# Side-chain requirements for a minibinder against FabZ

A surface rich in nonpolar side chains and glycines poses a particular chemical problem. A binder must cover the hydrophobic groups closely, yet find partners for any backbone amides and charges that it shields from water. The site studied here, on 3-hydroxyacyl-[acyl-carrier-protein] dehydratase FabZ, was of this kind, and the binder had 63 residues. All structures were predicted, and every binding outcome was inferred from them without measurement.

Target sequence: MPLTYHTLKHYLPHRYPFLLVDKIVACTPGECITGIKNVTINEEFFNGHFPDEPIMPGVLMVECMAQVSGVLGFISAGLTAEDGYLYLFAGVDKVRFKRRVIPGDQLIIRSKIVMQKQGIYKFDCTVHVEDELAVSAQIMIARQEQ

Starting binder sequence: DESMRVFKFNGKDYDLIERVGELYTHRRGEYTLFVLVKPYFLLAQLLDKDGYSIDSEVFWLDH

In silico complex, binder last:
């Protein structure tokens, strides 16, 4: 730790500009994971959003949760994408958006496994900025063979 | 006209503009709608003029 792009690319199929997670800073396999995304003024998703103030779309914070959760799923199973699996963002529930996120903010993305059955995972996820909750959701990921 | 999608949320139609892969956006009056499109669901988030989320909903897709 930390895991950066060189390692993350072996778990996630996402590439520029939709690979949102910058690094993994902590992971307990089978249990929980913490990732980081730094939000910058140069992000593609700010183009044209709110002429007077860039605001990160909350739904992309949920996508960050799914990316971090997918990494936890792979690590917990002892697999990588080279093993012929893809972790699909299959569902989301209990989404709550609590604050805006702007350039200069650092997202702390936490995910923990709360259910696992036959390649289906549910995760309780949060995104914090400076210890303030920005988003919470429950993420469902399905492991698929490629 | 090509590639515009119309999405109904809270009884209003939005002409979605593709942006970053799976993210679509539209501004209608003082409101902004973001839609994240995934294979099995859509997640919609409605924002007020100040960028605060005022509603959200998950729409399941048939497969």
């Amino acid at each position: 730790m930390p895991l950066t792009y060189h390692t993350l690319k072996h778990y996630l199929p996402h590439r520029y500009p939709f690979l949102l997670v910058d690094k993994i800073v902590a992971c307990t396999p089978g249990e929980c994971i913490t990732g980081i995304k730094n939000v910058t003024i140069n992000e593609e998703f700010f183009n044209g959003h709110f002429p007077d103030e860039p605001i990160m779309p909350g739904v992309l914070m949920v996508e960050c949760m799914a990316q971090v959760s997918g990494v936890l799923g792979f690590i917990s199973a002892g697999l990588t994408a080279e093993d012929g699996y893809l972790y699909l963002f299959a569902g989301v529930d209990k989404v709550r958006f609590k604050r805006r996120v702007i350039p200069g903010d650092q997202l702390i993305i936490r995910s923990k496994i709360v259910m696992q059955k036959q390649g289906i995972y549910k995760f309780d996820c949060t995104v914090h900025v400076e210890d303030e909750l920005a988003v919470s959701a429950q993420i469902m990921i399905a492991r698929q063979e490629q | 006209d090509e590639s515009m999608r119309v999405f109904k949320f809270n009884g209003k139609d939005y002409d979605l503009i593709e942006r970053v892969g799976e993210l679509y956006t539209h501004r209608r009056g003082e409101y902004t709608l973001f839609v994240l499109v995934k294979p099995y669901f859509l997640l919609a988030q409605l924002l007020d003029k100040d960028g605060y989320s005022i509603d959200s909903e998950v729409f399941w897709l048939d497969h």

The starting design faced the target with its strands. Binder L23, F34, L36 and L43 covered target P57, V59, L60 and V62, while binder F41 lay along the target strand from F89 to V92. Binder Q45 hydrogen-bonded to the backbone of target G58 and V59, and binder K38 formed a salt bridge with target E63.

Each mutant was built from, and compared with, the best design so far, called the reference. Swaps always denote binder residues, and they were carried forward only when the mutant became the reference.

## 1. R19S/L23Y/K38Y

The mutant R19S/L23Y/K38Y was predicted to bind far worse than the starting design, and it could not be placed reliably on the target. Binder L23 had rested against target P57 and L60, and binder K38 had paired with target E63, whereas binder R19 had no consistent partner. Crowding at position 23 or loss of the salt bridge could explain the result.

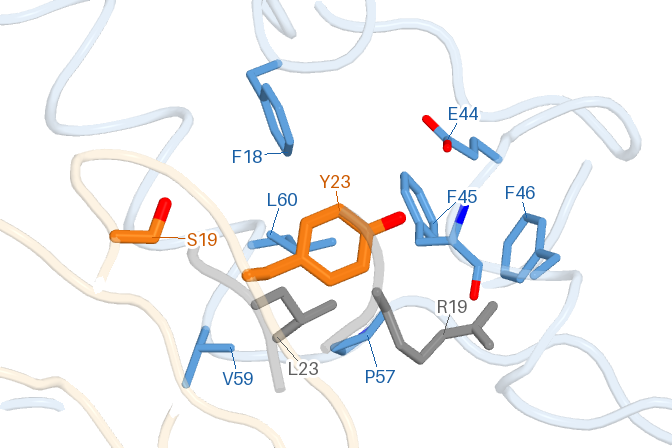
L23Y and R19S are shown with target F18, E44, F45, P57 and L60, with old side chains in gray, new ones in orange and target residues in blue. Here and below, any dashes link polar atoms that lie close in one sampled model; only those that persist from model to model count as bonds in the text.

## 2. L23Q/F41L

For L23Q/F41L, the predicted effect was strongly negative, and no dependable binding geometry emerged. Glutamine put a polar amide where leucine had met target P57 and L60, while F41L removed the ring covering target F89 to V92. Either change may have weakened the nonpolar contact.

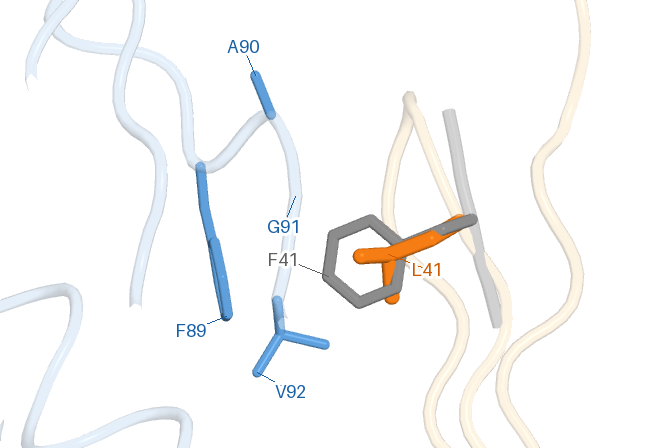
F41L is overlaid on the reference pose beside target F89, A90, G91 and V92.

## 3. R27M/F41L

R27M/F41L was predicted to bind worse. Binder L41 still reached target F89 and G91 but lost A90 and V92, suggesting that a flat ring covered this strand better than a branched chain. Binder M27 only grazed target P51, whereas arginine had lain against target F50. Because F41L was compatible with a defined complex here, L23Q probably contributed to the larger loss in mutant 2.

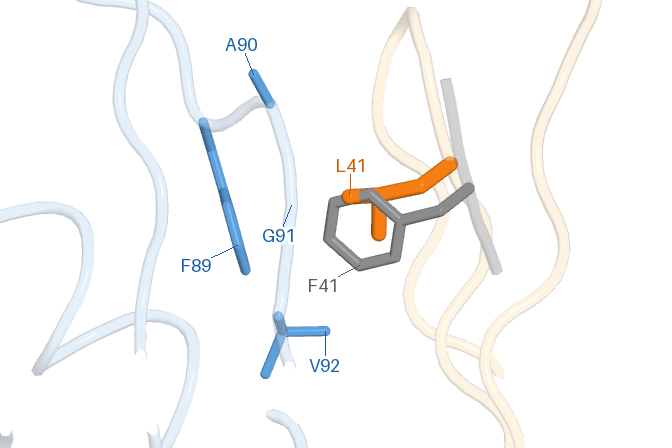
F41L is shown against target F89, A90, G91 and V92.

## 4. R27D/Q45F

The swaps R27D/Q45F had a large negative predicted effect, leaving the binder's placement uncertain. The amide of binder Q45 had hydrogen-bonded to the backbone of target G58 and V59, which a phenyl ring cannot do. Those backbone groups may have been left without partners, although a short, charged aspartate beside target F50 could also have been costly.

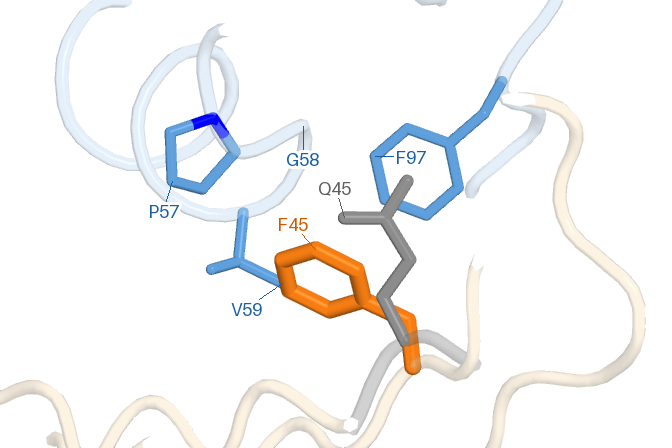
Q45F is superimposed on the reference pose near target P57, G58, V59 and F97.

## 5. L23E/F41A

With L23E/F41A, the design was predicted to bind much worse, and the model gave no reliable complex. Alanine was presumably too small to cover target F89 to V92 as phenylalanine had. Glutamate also brought a charge toward target P57 and L60, whose side chains could not compensate it for lost water.

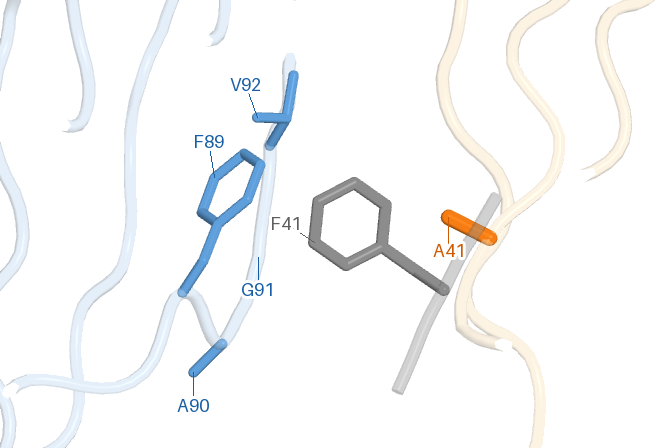
F41A appears beside target F89, A90, G91 and V92.

## 6. L23E/D48P

The predicted effect of L23E/D48P was severely negative, with no trustworthy arrangement of the two proteins. A carboxylate again replaced the leucine next to target P57 and L60. Binder D48 had made no lasting contact, but it sat in a strand, where proline can disrupt backbone hydrogen bonding. Damage to the fold was therefore another possible cause.

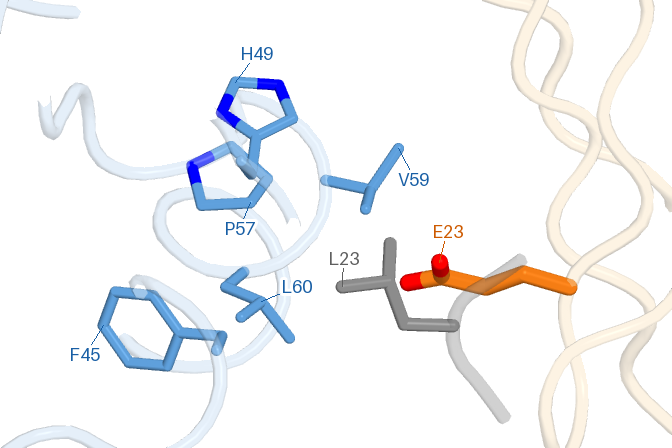
L23E is shown among target F45, H49, P57, V59 and L60.

## 7. F34M/F41Y/S53N

F34M/F41Y/S53N was predicted to bind far worse, and its position on the target was unresolved. Binder F34 had contacted target F50 and P57, and binder S53, in a loop, had touched target F97. Tyrosine preserved the ring at binder position 41 but added a hydroxyl that the site along target F89 to V92 may not have accommodated. The three effects could not be separated.

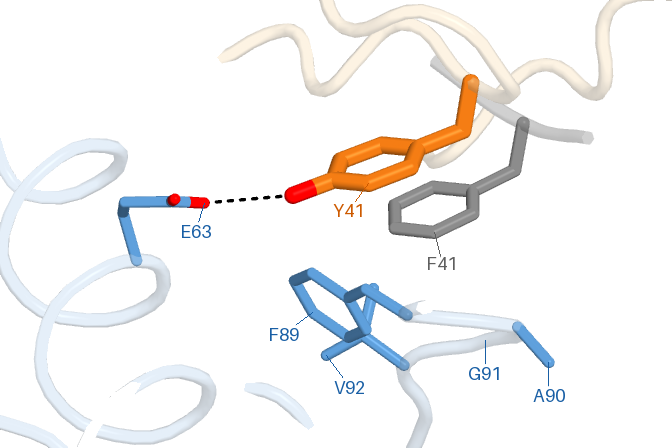
F41Y is drawn with target E63, F89, A90, G91 and V92.

## 8. Q45Y/Y52Q

A large negative effect was predicted for Q45Y/Y52Q, which yielded no credible complex. As in mutant 4, a bulky ring replaced the amide that had bonded to target G58 and V59, and its hydroxyl probably could not reproduce that geometry. The second swap removed a loop aromatic that had rested against target R100.

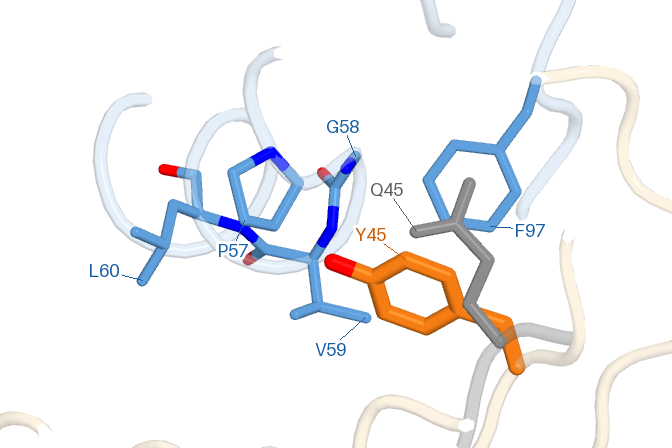
Q45Y is laid onto the reference pose beside target P57, G58, V59, L60 and F97.

## 9. P39H/L43E/S56V

The mutant P39H/L43E/S56V was predicted to bind much worse and had no well-defined placement. Binder L43 had reached from its strand to V59 and V62 on a target helix, so a charge in this nonpolar setting was a likely liability. The other swaps altered a marginal contact with target L88 at position 39 and a contact with target F97 at position 56.

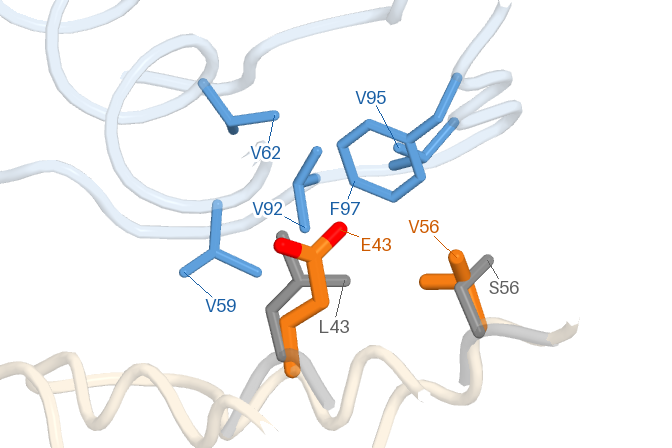
L43E and S56V are overlaid on the reference pose with target V59, V62, V92, V95 and F97.

## 10. E18R/V20Y

E18R/V20Y was predicted to bind better and replaced the starting design as the reference. On the binder's second strand, V20 had contacted only target E44. Tyrosine also reached target F18, F45 and L60 and hydrogen-bonded to the backbone of target P17, a plausible benefit of a ring with a polar tip. Binder position 18 had no consistent contact before or after, but its charge reversal may also have contributed.

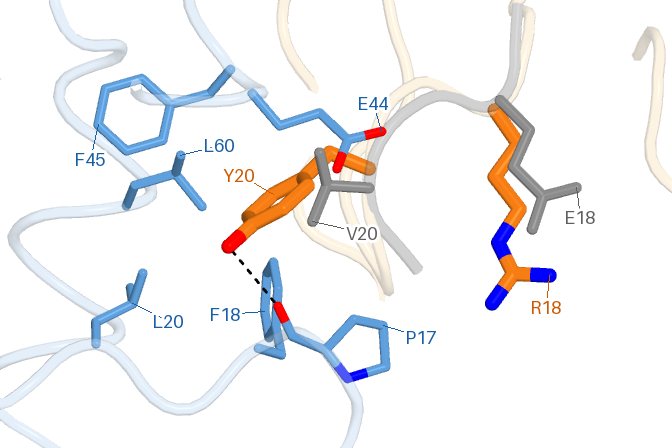
V20Y and E18R are shown with target P17, F18, E44, F45 and L60.

## 11. L36Q/K38R/V58Q

For L36Q/K38R/V58Q, the predicted effect was strongly negative, and the complex could not be modelled with confidence. Binder L36 and V58 had met target V59 and V92, respectively, and glutamine probably suited those valines poorly. Arginine retained the charge that had paired with target E63, although its different shape could have mattered.

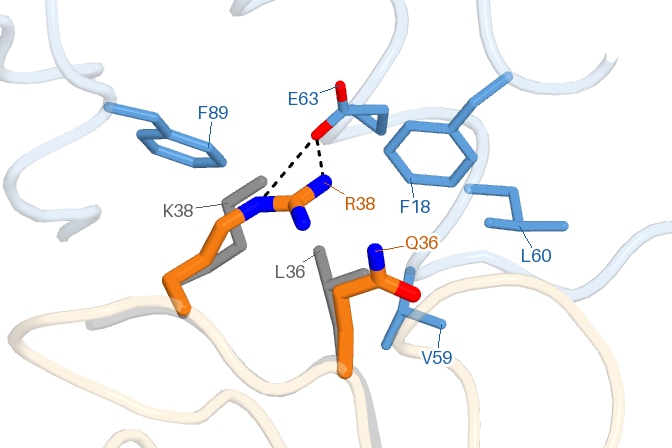
L36Q and K38R appear with target F18, V59, L60, E63 and F89.

## 12. F34M/Y40W/D50Q

The combination F34M/Y40W/D50Q was predicted to bind worse. Binder M34 kept the contacts with target H49 and P57, binder W40 added target A142 to L88 and A90, and the backbone of binder Q50 still bonded to target R100. Elsewhere, binder R19 lost a hydrogen bond to the backbone of target N47, while binder L23 gained contact with target P57 and binder T25 bonded to target H49. These mixed changes did not clearly explain the decline.

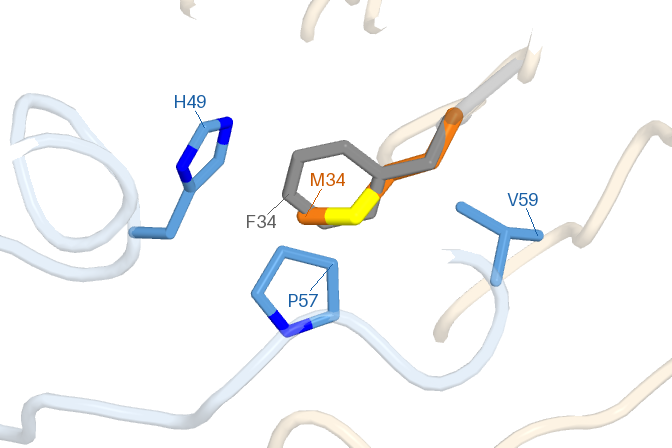
F34M is shown beside target H49, P57 and V59.

## 13. Y20V/P39K/S53H

The predicted effect of Y20V/P39K/S53H was positive, and this mutant, which retained E18R, became the reference. The restored valine touched target P17, E44 and F45 but gave up the hydrogen bond and the contacts with target F18 and L60. Binder K39 met target L88 more lightly than proline had, binder H53 stayed against target F97, and binder R19 gained contact with target F45. The contacts offered no clear reason for the gain, but tyrosine at position 20 was evidently dispensable.

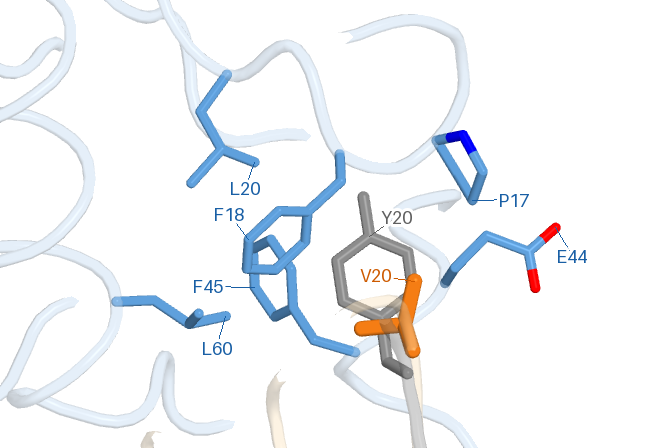
Y20V is drawn with target P17, F18, E44, F45 and L60.

## 14. D50Y/S56F/E57K

D50Y/S56F/E57K was predicted to bind far worse, without a dependable binding geometry. Binder D50 had bonded to target R100 through its backbone, binder S56 had touched target F97, and binder E57 had no regular partner. The swaps added two large rings, removed one negative charge and reversed another, and this mutant alone could not distinguish their effects.

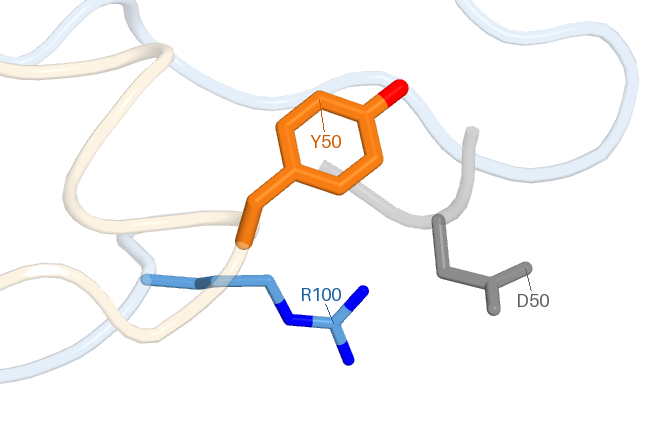
D50Y is superimposed on the reference pose next to target R100.

## 15. Q45H/G51Y

Q45H/G51Y had a large negative predicted effect, and no reliable complex resulted. Histidine can form hydrogen bonds, but its rigid ring may not have reached the backbone of target G58 and V59 as glutamine did. Binder G51 had only skimmed target F50, I55 and R100, so tyrosine might also have crowded them or strained the loop.

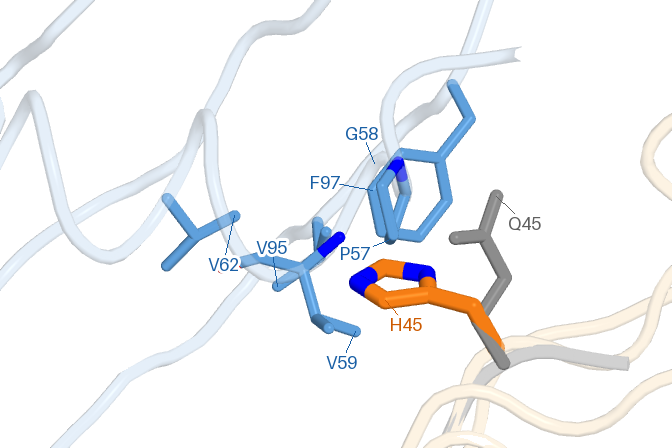
Q45H is laid onto the reference pose near target G58, V59, V62, V95 and F97.

## 16. Y40R/L43Q

With Y40R/L43Q, predicted binding was much worse and the binder's orientation was uncertain. Binder Y40 had covered target L88 and A90, and binder L43 had contacted target V59 and V62. Both swaps made nonpolar contacts more polar. Together with mutant 9, this suggested that position 43 needed a hydrophobic side chain, although neither mutant isolated it.

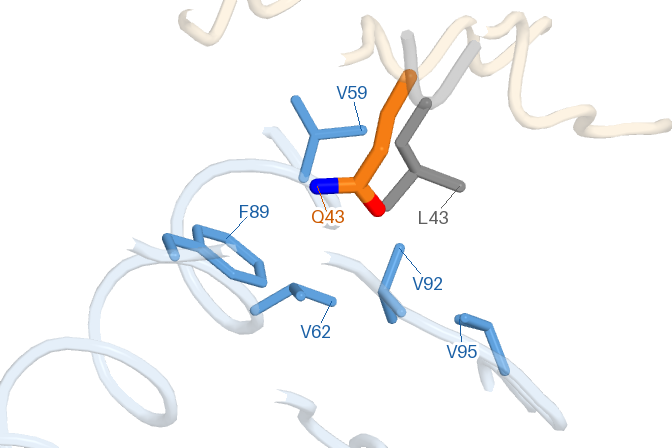
L43Q is shown among target V59, V62, F89, V92 and V95.

## 17. E22T/R27I

The predicted effect of E22T/R27I was negative. Threonine removed a like charge near target E63 but kept only a faint contact with target F18. Isoleucine lost the light contacts that binder R27 had made with target F50 and P51. Any relief of repulsion, even with a new contact between binder L23 and target P57, apparently failed to offset these losses.

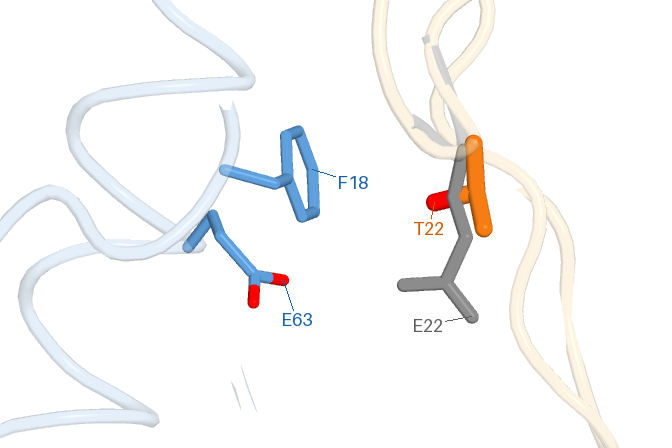
E22T appears beside target F18 and E63.

## 18. H26Y/D50Y/S56F

H26Y/D50Y/S56F was predicted to bind better and became the reference. Where serine had touched only target F97, binder F56 also reached target V59 and V95, plausibly filling a hydrophobic space. Binder Y50 kept the backbone bond to target R100, and position 26 remained without a regular contact. Elsewhere, binder R18, L36 and L43 gained contacts with target N47, L60 and F89, respectively, while binder R19 lost target F45 and H49, and binder V20 lost target P17.

Mutant 14 had shared D50Y/S56F, so the difference lay in omitting E57K, adding H26Y, or both. Direct contacts did not explain it.

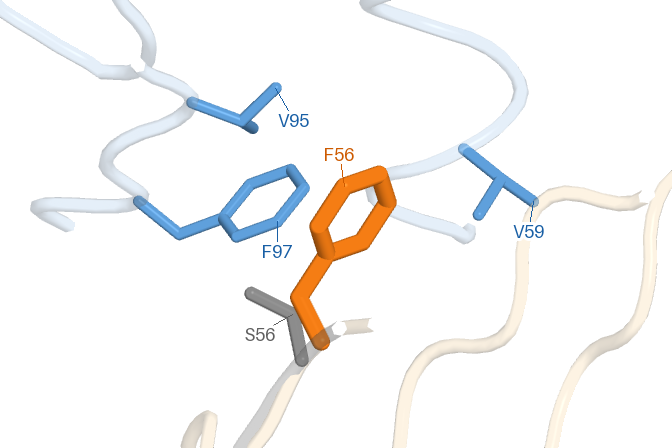
S56F is shown with target V59, V95 and F97.

## 19. R27K/H53S/F56V

R27K/H53S/F56V was predicted to bind about as well as the reference, which was retained. Binder V56 kept target V95 and F97 but lost V59, and binder S53 still touched target F97. Lysine lost the hydrogen bond from binder R27 to the backbone of target H49, and several other packing contacts shifted. An aromatic ring thus seemed unnecessary at position 56, and S56V became a less likely cause of the loss in mutant 9.

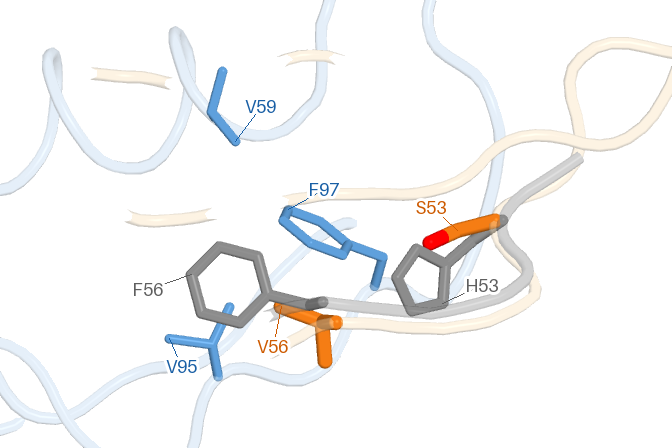
F56V and H53S are drawn beside target V59, V95 and F97.

## The final design

Mutant 18 was the best design overall. It carried E18R/H26Y/P39K/D50Y/S53H/S56F and was predicted to bind far better than the starting design, with a confidently modelled interface.

Final binder sequence: DESMRVFKFNGKDYDLIRRVGELYTYRRGEYTLFVLVKKYFLLAQLLDKYGYHIDFEVFWLDH

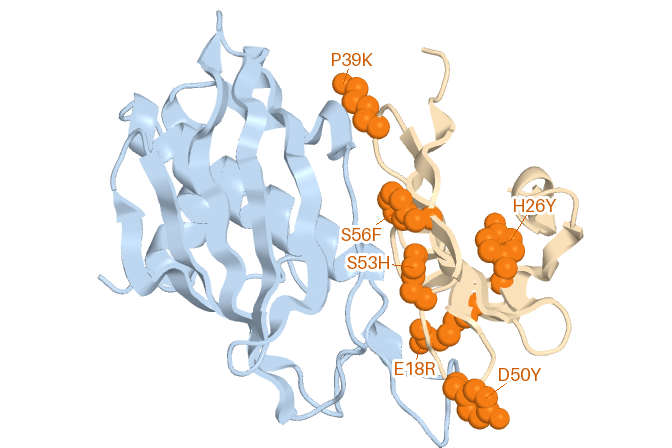
The final complex is shown with the target in pale blue, the binder in pale orange and the side chains that differ from the start as orange spheres.

## What FabZ asked of a binder

The predictions favored a hydrophobic strand face with one well-placed polar side chain. Binder F34 covered target H49, F50 and P57, binder L36 and L43 met target V59, L60 and V62, and binder F41 lay along target F89 to G91. Among them, binder Q45 supplied an amide to the backbone of target G58 and V59. Every mutant that altered one of these five positions was predicted to bind worse, although no swap was tested alone.

Around this core, the favored design paired binder K38 with target E63 and binder R18 with target E44. Binder R27 bonded to the backbone of target H49, binder Y40 covered target L88, and binder Y52 lay against target R100. Binder position 56 accepted phenylalanine or valine against target V95 and F97, while position 50 bonded through its backbone and kept that bond with several side chains.

The predictions argued against polar or charged replacements for binder L36 and L43, rings at position 45, and smaller or hydroxylated side chains at position 41. They also favored keeping binder L23, even though its contacts varied between models. Strand prolines and charge reversals deserved caution even at positions with no direct contact, and additional contacts alone did not guarantee better predicted binding.